Engineer: An arginine sits in a loop of this site on amphibian 5-hydroxyisourate hydrolase, near histidines and a strip of hydrophobic side chains.

The target sequence is: MSIGHQQLIQQHLQGTTESNQGMSEGSVNQLTTHVLNIAEGIPAKGLTMTLLRHDSTQGKWVQMSRSVTNEDGRCPGLLRGEALCAGTYQLRFDTGDYWKQMHKETFYPYVEIVFTITDLKQKYHVPLLLSPFSYTTYRGS

The starting design, a helical minibinder of 78 residues, is: SLAKTLRILMMILEDYWDHSYGNLSEREKEYLRRLMELVRQGKLEELIELAREAAEEVPEDEFFQQYLQAAEQMAAAQ

Backbone model:
Amino acid sequence: MSIGHQQLIQQHLQGTTESNQGMSEGSVNQLTTHVLNIAEGIPAKGLTMTLLRHDSTQGKWVQMSRSVTNEDGRCPGLLRGEALCAGTYQLRFDTGDYWKQMHKETFYPYVEIVFTITDLKQKYHVPLLLSPFSYTTYRGS
Amino acid sequence: SLAKTLRILMMILEDYWDHSYGNLSEREKEYLRRLMELVRQGKLEELIELAREAAEEVPEDEFFQQYLQAAEQMAAAQ
């Protein structure tokens, strides 16, 4: 963005200091998420999430990490320093427990987002926009 | 509150800009800048109208439809 001088005005967005760091294999920020509680207008702090990768040789999901969202609704280091590999992944969000702590009922006891990564030269952002009776995700790139 | 809504709507735009940077067309960048300006001005109704226009005019970028849906949900929760 501001380094997006090849593209665009970046200074007002380059205040987000580490978003440009995914240029090499093994970048710890190559797969990220962001959980936003759109019903309350706050980041979703304290939401437990699990990253899993499908192991086709065993036919099952293998847990790669388990994290809790911080004050900003993010999980830094989701890959635990491991290089991103091609494959099918799942992010499982324990949204039912989150809403229970908020004293709200939800239609969704948890949310699972399954996606496939093939191009290892990209960064992947898998956000979750959360409310008690709906959720939205989109790919950032 | 309106202030909380606007903060979340800005975070969504900033995330998308940061993670899609090199792949955005000039038209996408122009809509994103206009959306960010409306958030800064606190103009939620105009923001929703602009997001709807962007979703219609740039249908190949599904972000704008998803952003519109989020903005509408947050506005309805007001």

How do they meet?

Analyst: Binder helices 1 and 4 lie against the target's strands and loops. All structures and binding outcomes here are computed predictions, not measurements.

Engineer: What does I8E do in the binder's helix 1?

Analyst: It is predicted to bind much more weakly. I8 rests against target L36, G41 and I42, whereas the glutamate variant has no reliable placement. Burying a charge in that nonpolar patch is probably costly.

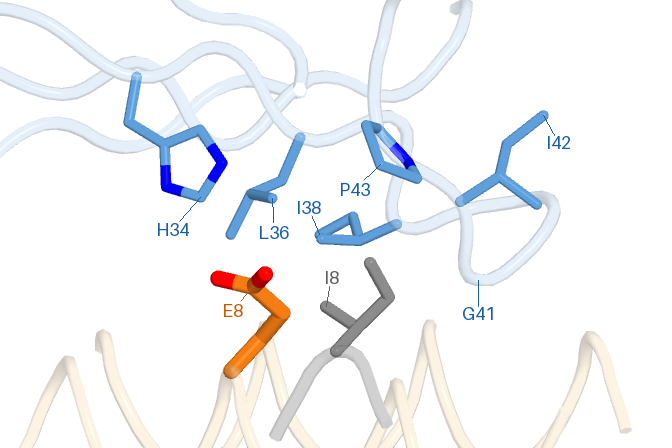
I8E near target L36, G41 and I42, with the old side chain gray, the new one orange and target residues blue. Only one of the repeated predictions is pictured each time, with dashes for its possible hydrogen bonds; the text goes by what most predictions agree on, which may be fewer bonds.

Engineer: And E14Y together with F63I?

Analyst: The pair is predicted to be strongly deleterious. E14 has no consistent partner, while F63, in helix 4, lies against target Y138. With both changed the binding mode is uncertain, and neither can be blamed alone.

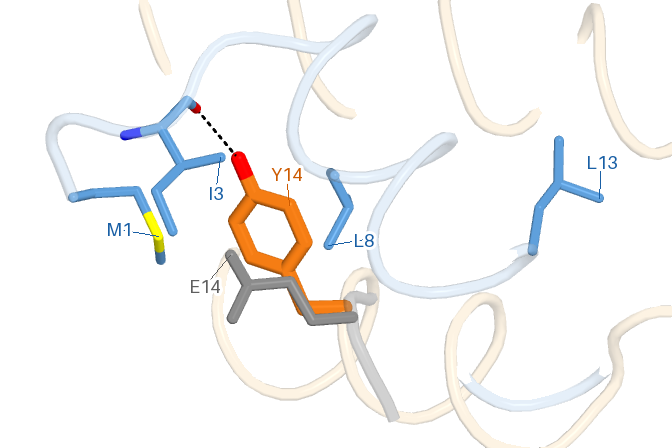
E14Y with target M1, I3, L8 and L13.

Engineer: What about F63D alone?

Analyst: That is predicted to be deleterious. Aromatic packing with target Y138 gives way to a salt bridge with target R139. The binder shifts, bringing its Y67 onto Y138 but pulling I8 off target L36 and I42. The charge pair apparently cannot repay the lost packing.

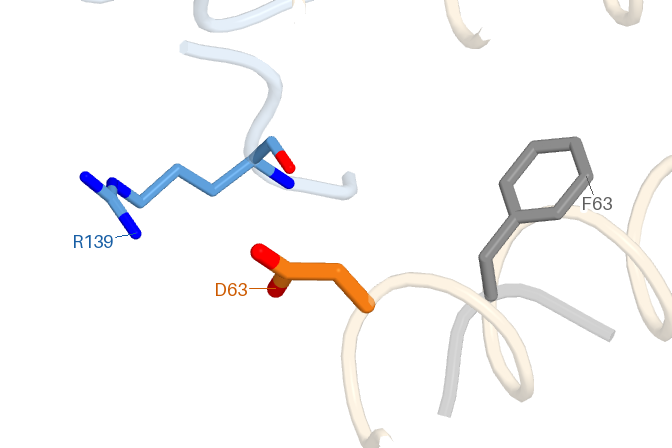
F63D beside target R139, with the old binder overlaid on the new pose.

Engineer: How does D15N fare in helix 1?

Analyst: The variant is predicted to bind far more weakly. D15 hydrogen-bonds to target H34, touches H125 and forms a salt bridge with R74, the loop arginine. Asparagine is similar in shape yet yields no dependable pose, suggesting that the charge matters.

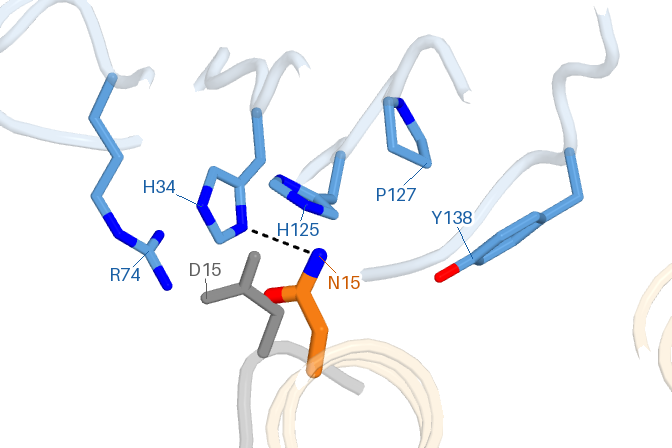
D15N among target H34, R74 and H125.

Engineer: And K4L?

Analyst: Leucine is predicted to be deleterious. K4 lies against target G41, which L4 only grazes. The branched side chain may reach this loop less well.

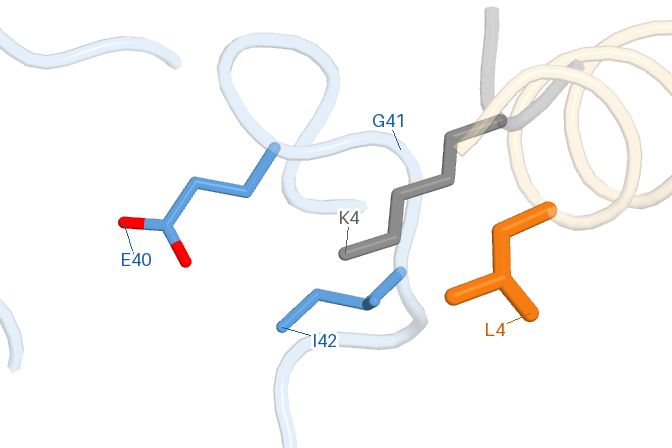
K4L beside target E40, G41 and I42.

Engineer: What happens with I8M?

Analyst: It is predicted to bind more tightly, and the change is carried forward. Methionine keeps the contacts with target L36, G41 and I42 and adds I38. As the pose adjusts, binder Y16 meets target Y138. A flexible nonpolar chain seems to fit this patch better.

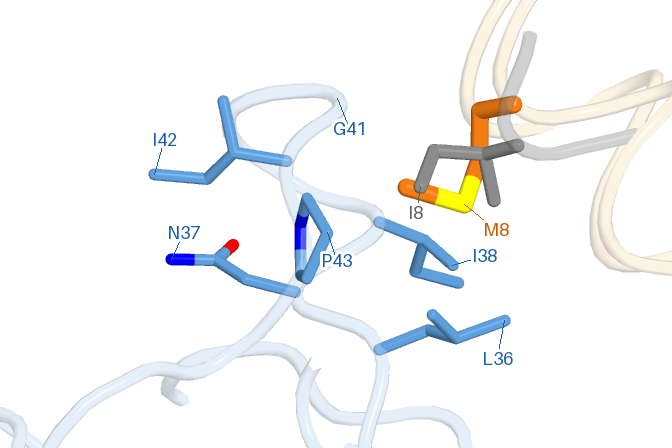
I8M among target L36, I38, G41 and I42.

Engineer: What about E28I, in helix 2?

Analyst: Against the best design so far, it is predicted to bind more weakly. Neither residue consistently touches the target, so direct contacts don't explain this. The pose moves: binder I12 gains target L36, but binder M11 and Y16 lose target P43 and Y138, respectively.

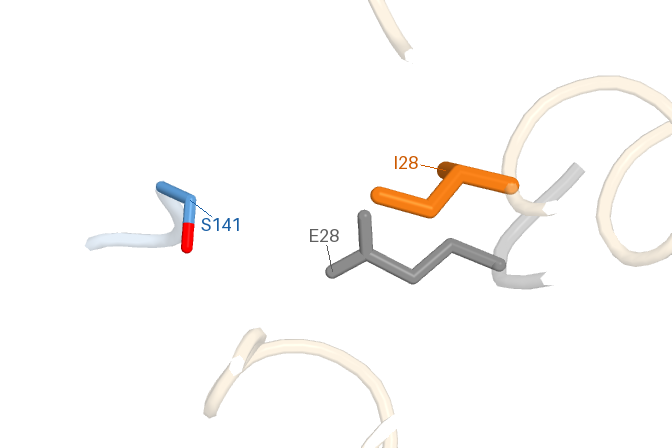
E28I shown with target S141.

Engineer: And Q66A, in helix 4?

Analyst: This change is predicted to be beneficial, and it stays alongside I8M. Glutamine touches target T136 and Y138, while alanine keeps only Y138 in a shifted pose. Its small size may let the helix settle better against the ring.

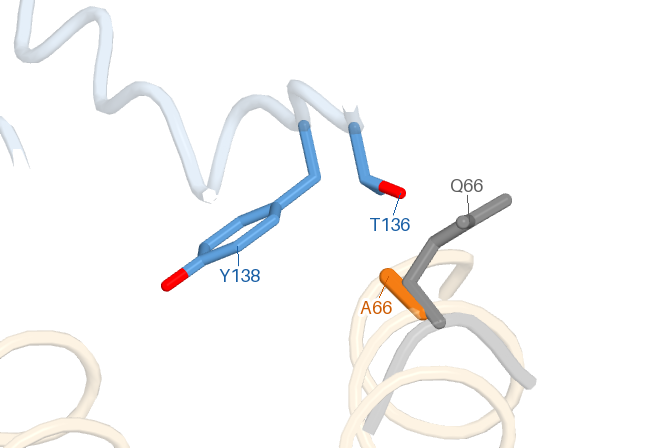
Q66A beside target T136 and Y138.

Engineer: What does D15N do in this background?

Analyst: Again it is predicted to be strongly deleterious. Asparagine hydrogen-bonds to target R74 and H125, but the salt bridge and the contacts with target H34 disappear. Neutral hydrogen bonds seem a poor substitute.

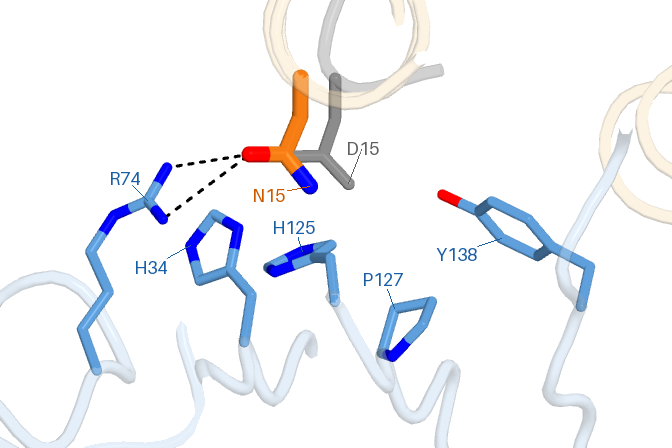
D15N with target H34, R74 and H125.

Engineer: How about K4N with M8F?

Analyst: Together they are predicted to be neutral, and neither is kept. N4 skims target E40 and G41, as K4 now does, and F8 covers the same patch as M8. The pose shifts, separating binder I12 from target L129 and binder M74 from target I38. One change could be masking the other.

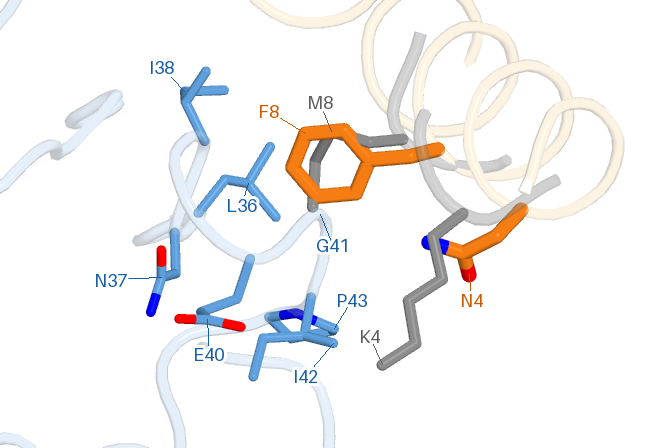
M8F and K4N near target L36, I38, E40, G41 and I42.

Engineer: What comes of A70L, in helix 4?

Analyst: The design is predicted to bind much more weakly. Alanine just brushes target I38 and L129. Leucine presses on L129, but the binder moves, losing M11's contact with target H34 and Q73's hydrogen bond to target S131. There is probably too little room here.

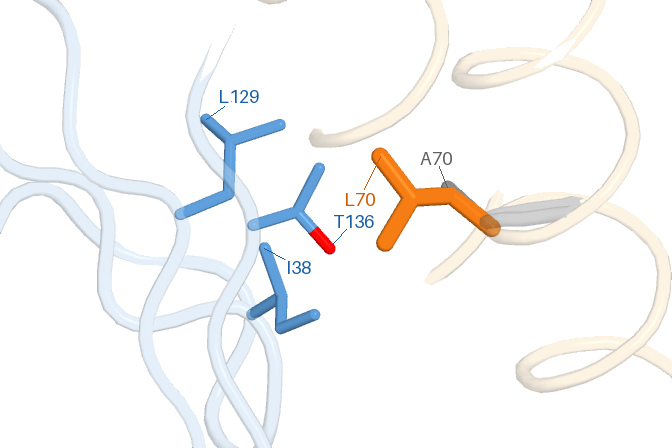
A70L near target I38, L129 and T136, with the old binder overlaid on the new pose.

Engineer: And D15L?

Analyst: It is predicted to be highly deleterious. Leucine still touches target H34 but cannot make aspartate's hydrogen bonds or salt bridge, and binder M11 loses target H34 and P43. New hydrogen bonds from binder H19 and N23 to target S141 apparently fail to compensate.

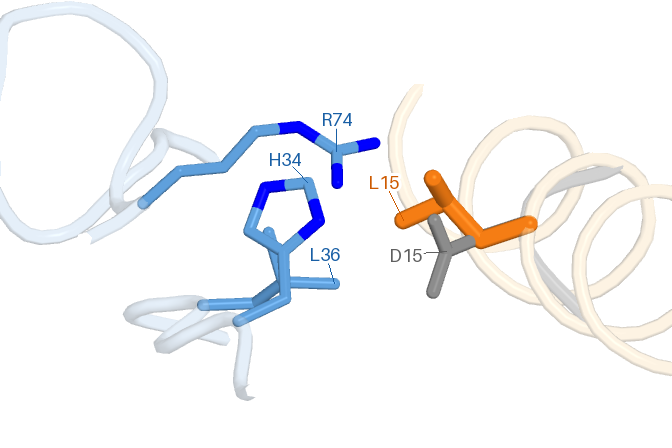
D15L near target H34, L36 and R74, with the old binder overlaid on the new pose.

Engineer: What does A66V do?

Analyst: With valine, the design is predicted to bind more weakly. Both residues touch target Y138, so the contacts leave this unexplained. Since alanine also outperforms glutamine, limited space is a reasonable inference.

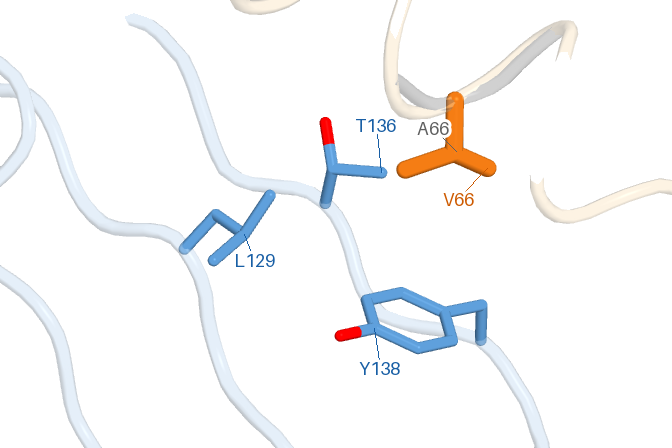
A66V near target L129, T136 and Y138, with the old binder overlaid on the new pose.

Engineer: And the trial of M8W?

Analyst: Tryptophan is predicted to be strongly deleterious. It gains target P43 and a hydrogen bond to the G41 backbone but gives up I38. In the altered pose, binder I12 trades target L129 for L36, while binder M11 and D15 lose packing with target P43 and H34, respectively. The double ring probably displaces the helix.

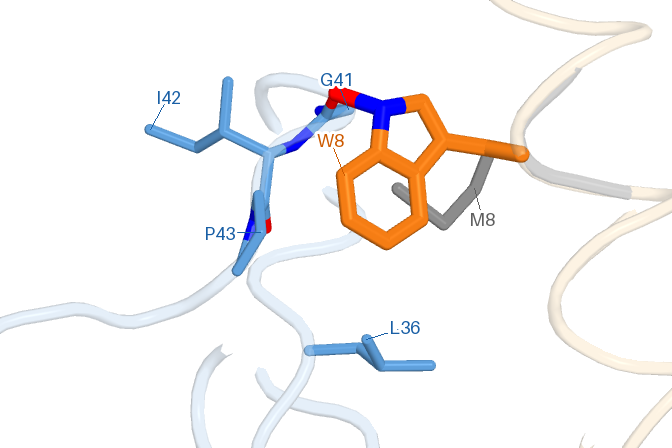
M8W among target L36, G41, I42 and P43, with the old binder overlaid on the new pose.

Engineer: How does D15S compare?

Analyst: It is predicted to bind more weakly, though the drop is smaller than with asparagine or leucine. Serine retains the hydrogen bond to target H34 while losing R74 and H125. The binder shifts and its H19 hydrogen-bonds to R74, which may soften the loss.

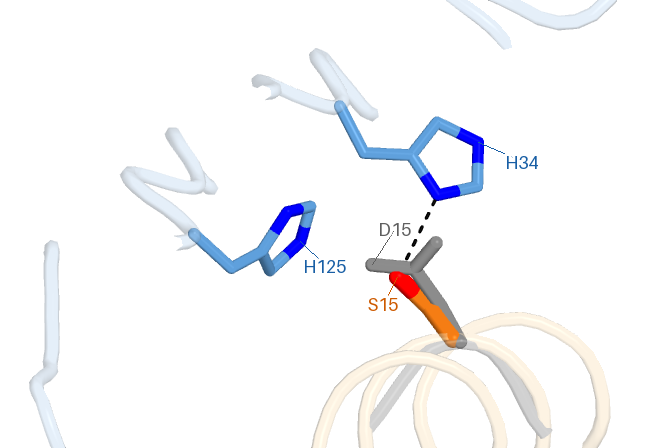
D15S beside target H34 and H125, with the old binder overlaid on the new pose.

Engineer: What about K4H?

Analyst: Histidine is predicted to be deleterious. Lysine lightly touches target E40 and G41, histidine only G41. Less positive charge near E40 might matter, but such faint contacts explain little.

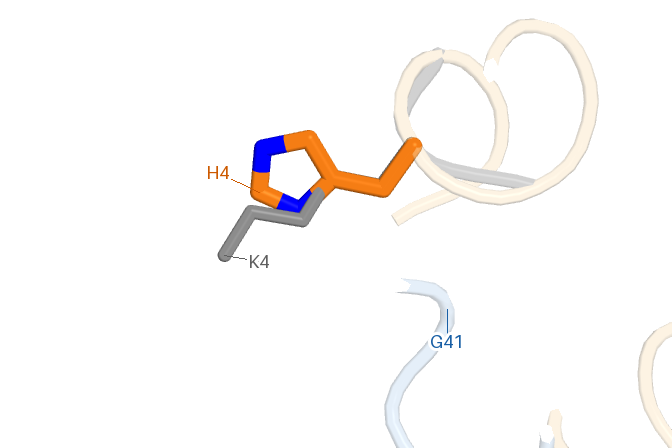
K4H beside target G41.

Engineer: And M11I with H19V, both in helix 1?

Analyst: The combination is predicted to bind more tightly, and both changes are kept. I11 retains target L36 but lets go of H34 and P43. Where H19 touches only target H125, V19 also meets K123, Y124 and G140. Binder I12 gains target L36, and binder S20 and N23 gain hydrogen bonds to target S141 and Q122, respectively, although D15 loses some contact with the histidines. A closer fit along these loops may help, but the trial cannot separate the two changes.

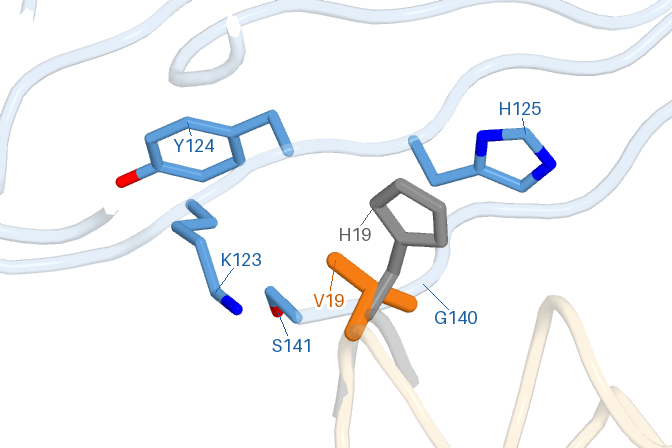
H19V among target K123, Y124, H125 and G140, with the old binder overlaid on the new pose.

Engineer: What does N23K do, further along that helix?

Analyst: It is predicted to bind far more weakly. N23 hydrogen-bonds to target Q122 and the S141 backbone. Lysine touches both but keeps only the bond to Q122, and binder D15 loses target H125. The short amide probably bridges the two loops better.

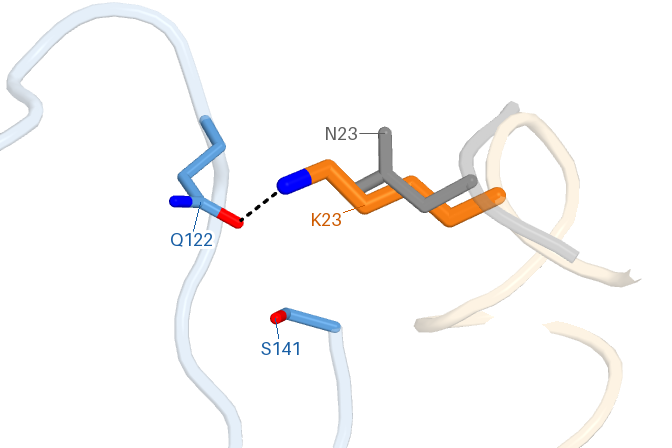
N23K beside target Q122 and S141.

Engineer: And M8R?

Analyst: Arginine is predicted to be severely deleterious. M8 nestles against target L36, G41 and I42, while the variant cannot be placed reliably. As with glutamate, the patch appears to reject a charge.

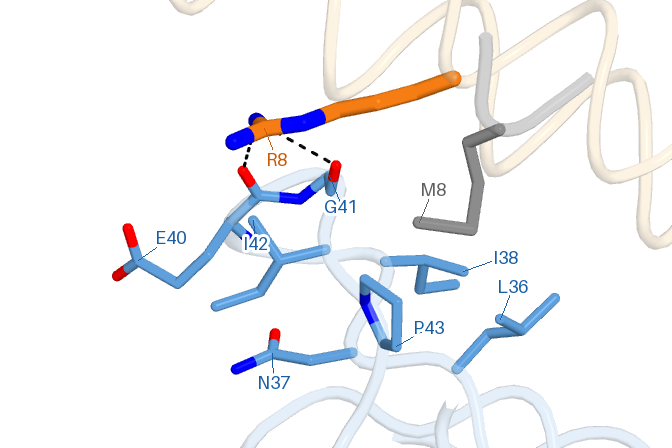
M8R near target L36, G41 and I42.

Engineer: Which design comes out best overall?

Analyst: The one carrying I8M, M11I, H19V and Q66A. Its interface is modelled with confidence, and it is predicted to bind much more tightly than the start.

Its sequence is: SLAKTLRMLMIILEDYWDVSYGNLSEREKEYLRRLMELVRQGKLEELIELAREAAEEVPEDEFFQAYLQAAEQMAAAQ

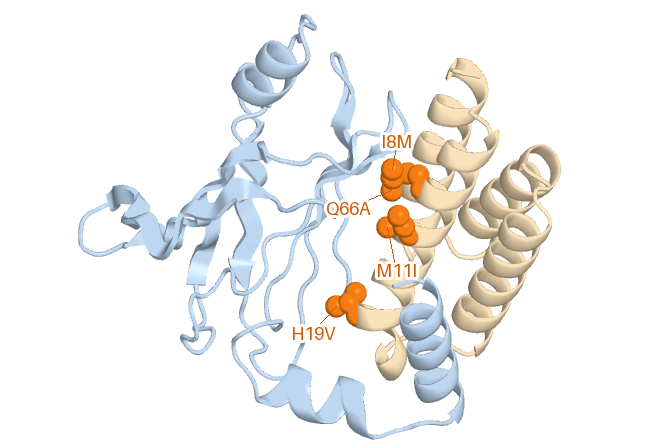
The final complex, with the target pale blue, the binder pale orange and side chains that differ from the start as orange spheres.

Engineer: So what does this target want from a binder?

Analyst: Along binder helix 1, the predictions favor a moderately sized nonpolar residue at 8, preferably methionine, against target L36, G41 and I42, and aspartate at 15 to pair with target R74 and H34. They also favor lysine at 4, isoleucine at 11 together with valine at 19, and asparagine at 23 to link target Q122 and S141. On helix 4, they prefer phenylalanine at 63 against target Y138 and alanines at 66 and 70.

They argue against a charge or tryptophan at 8, a neutral residue at 15, lysine at 23, aspartate at 63 and extra bulk at 66 or 70. Even at binder position 28, which has no steady partner on the target, they favor glutamate over isoleucine.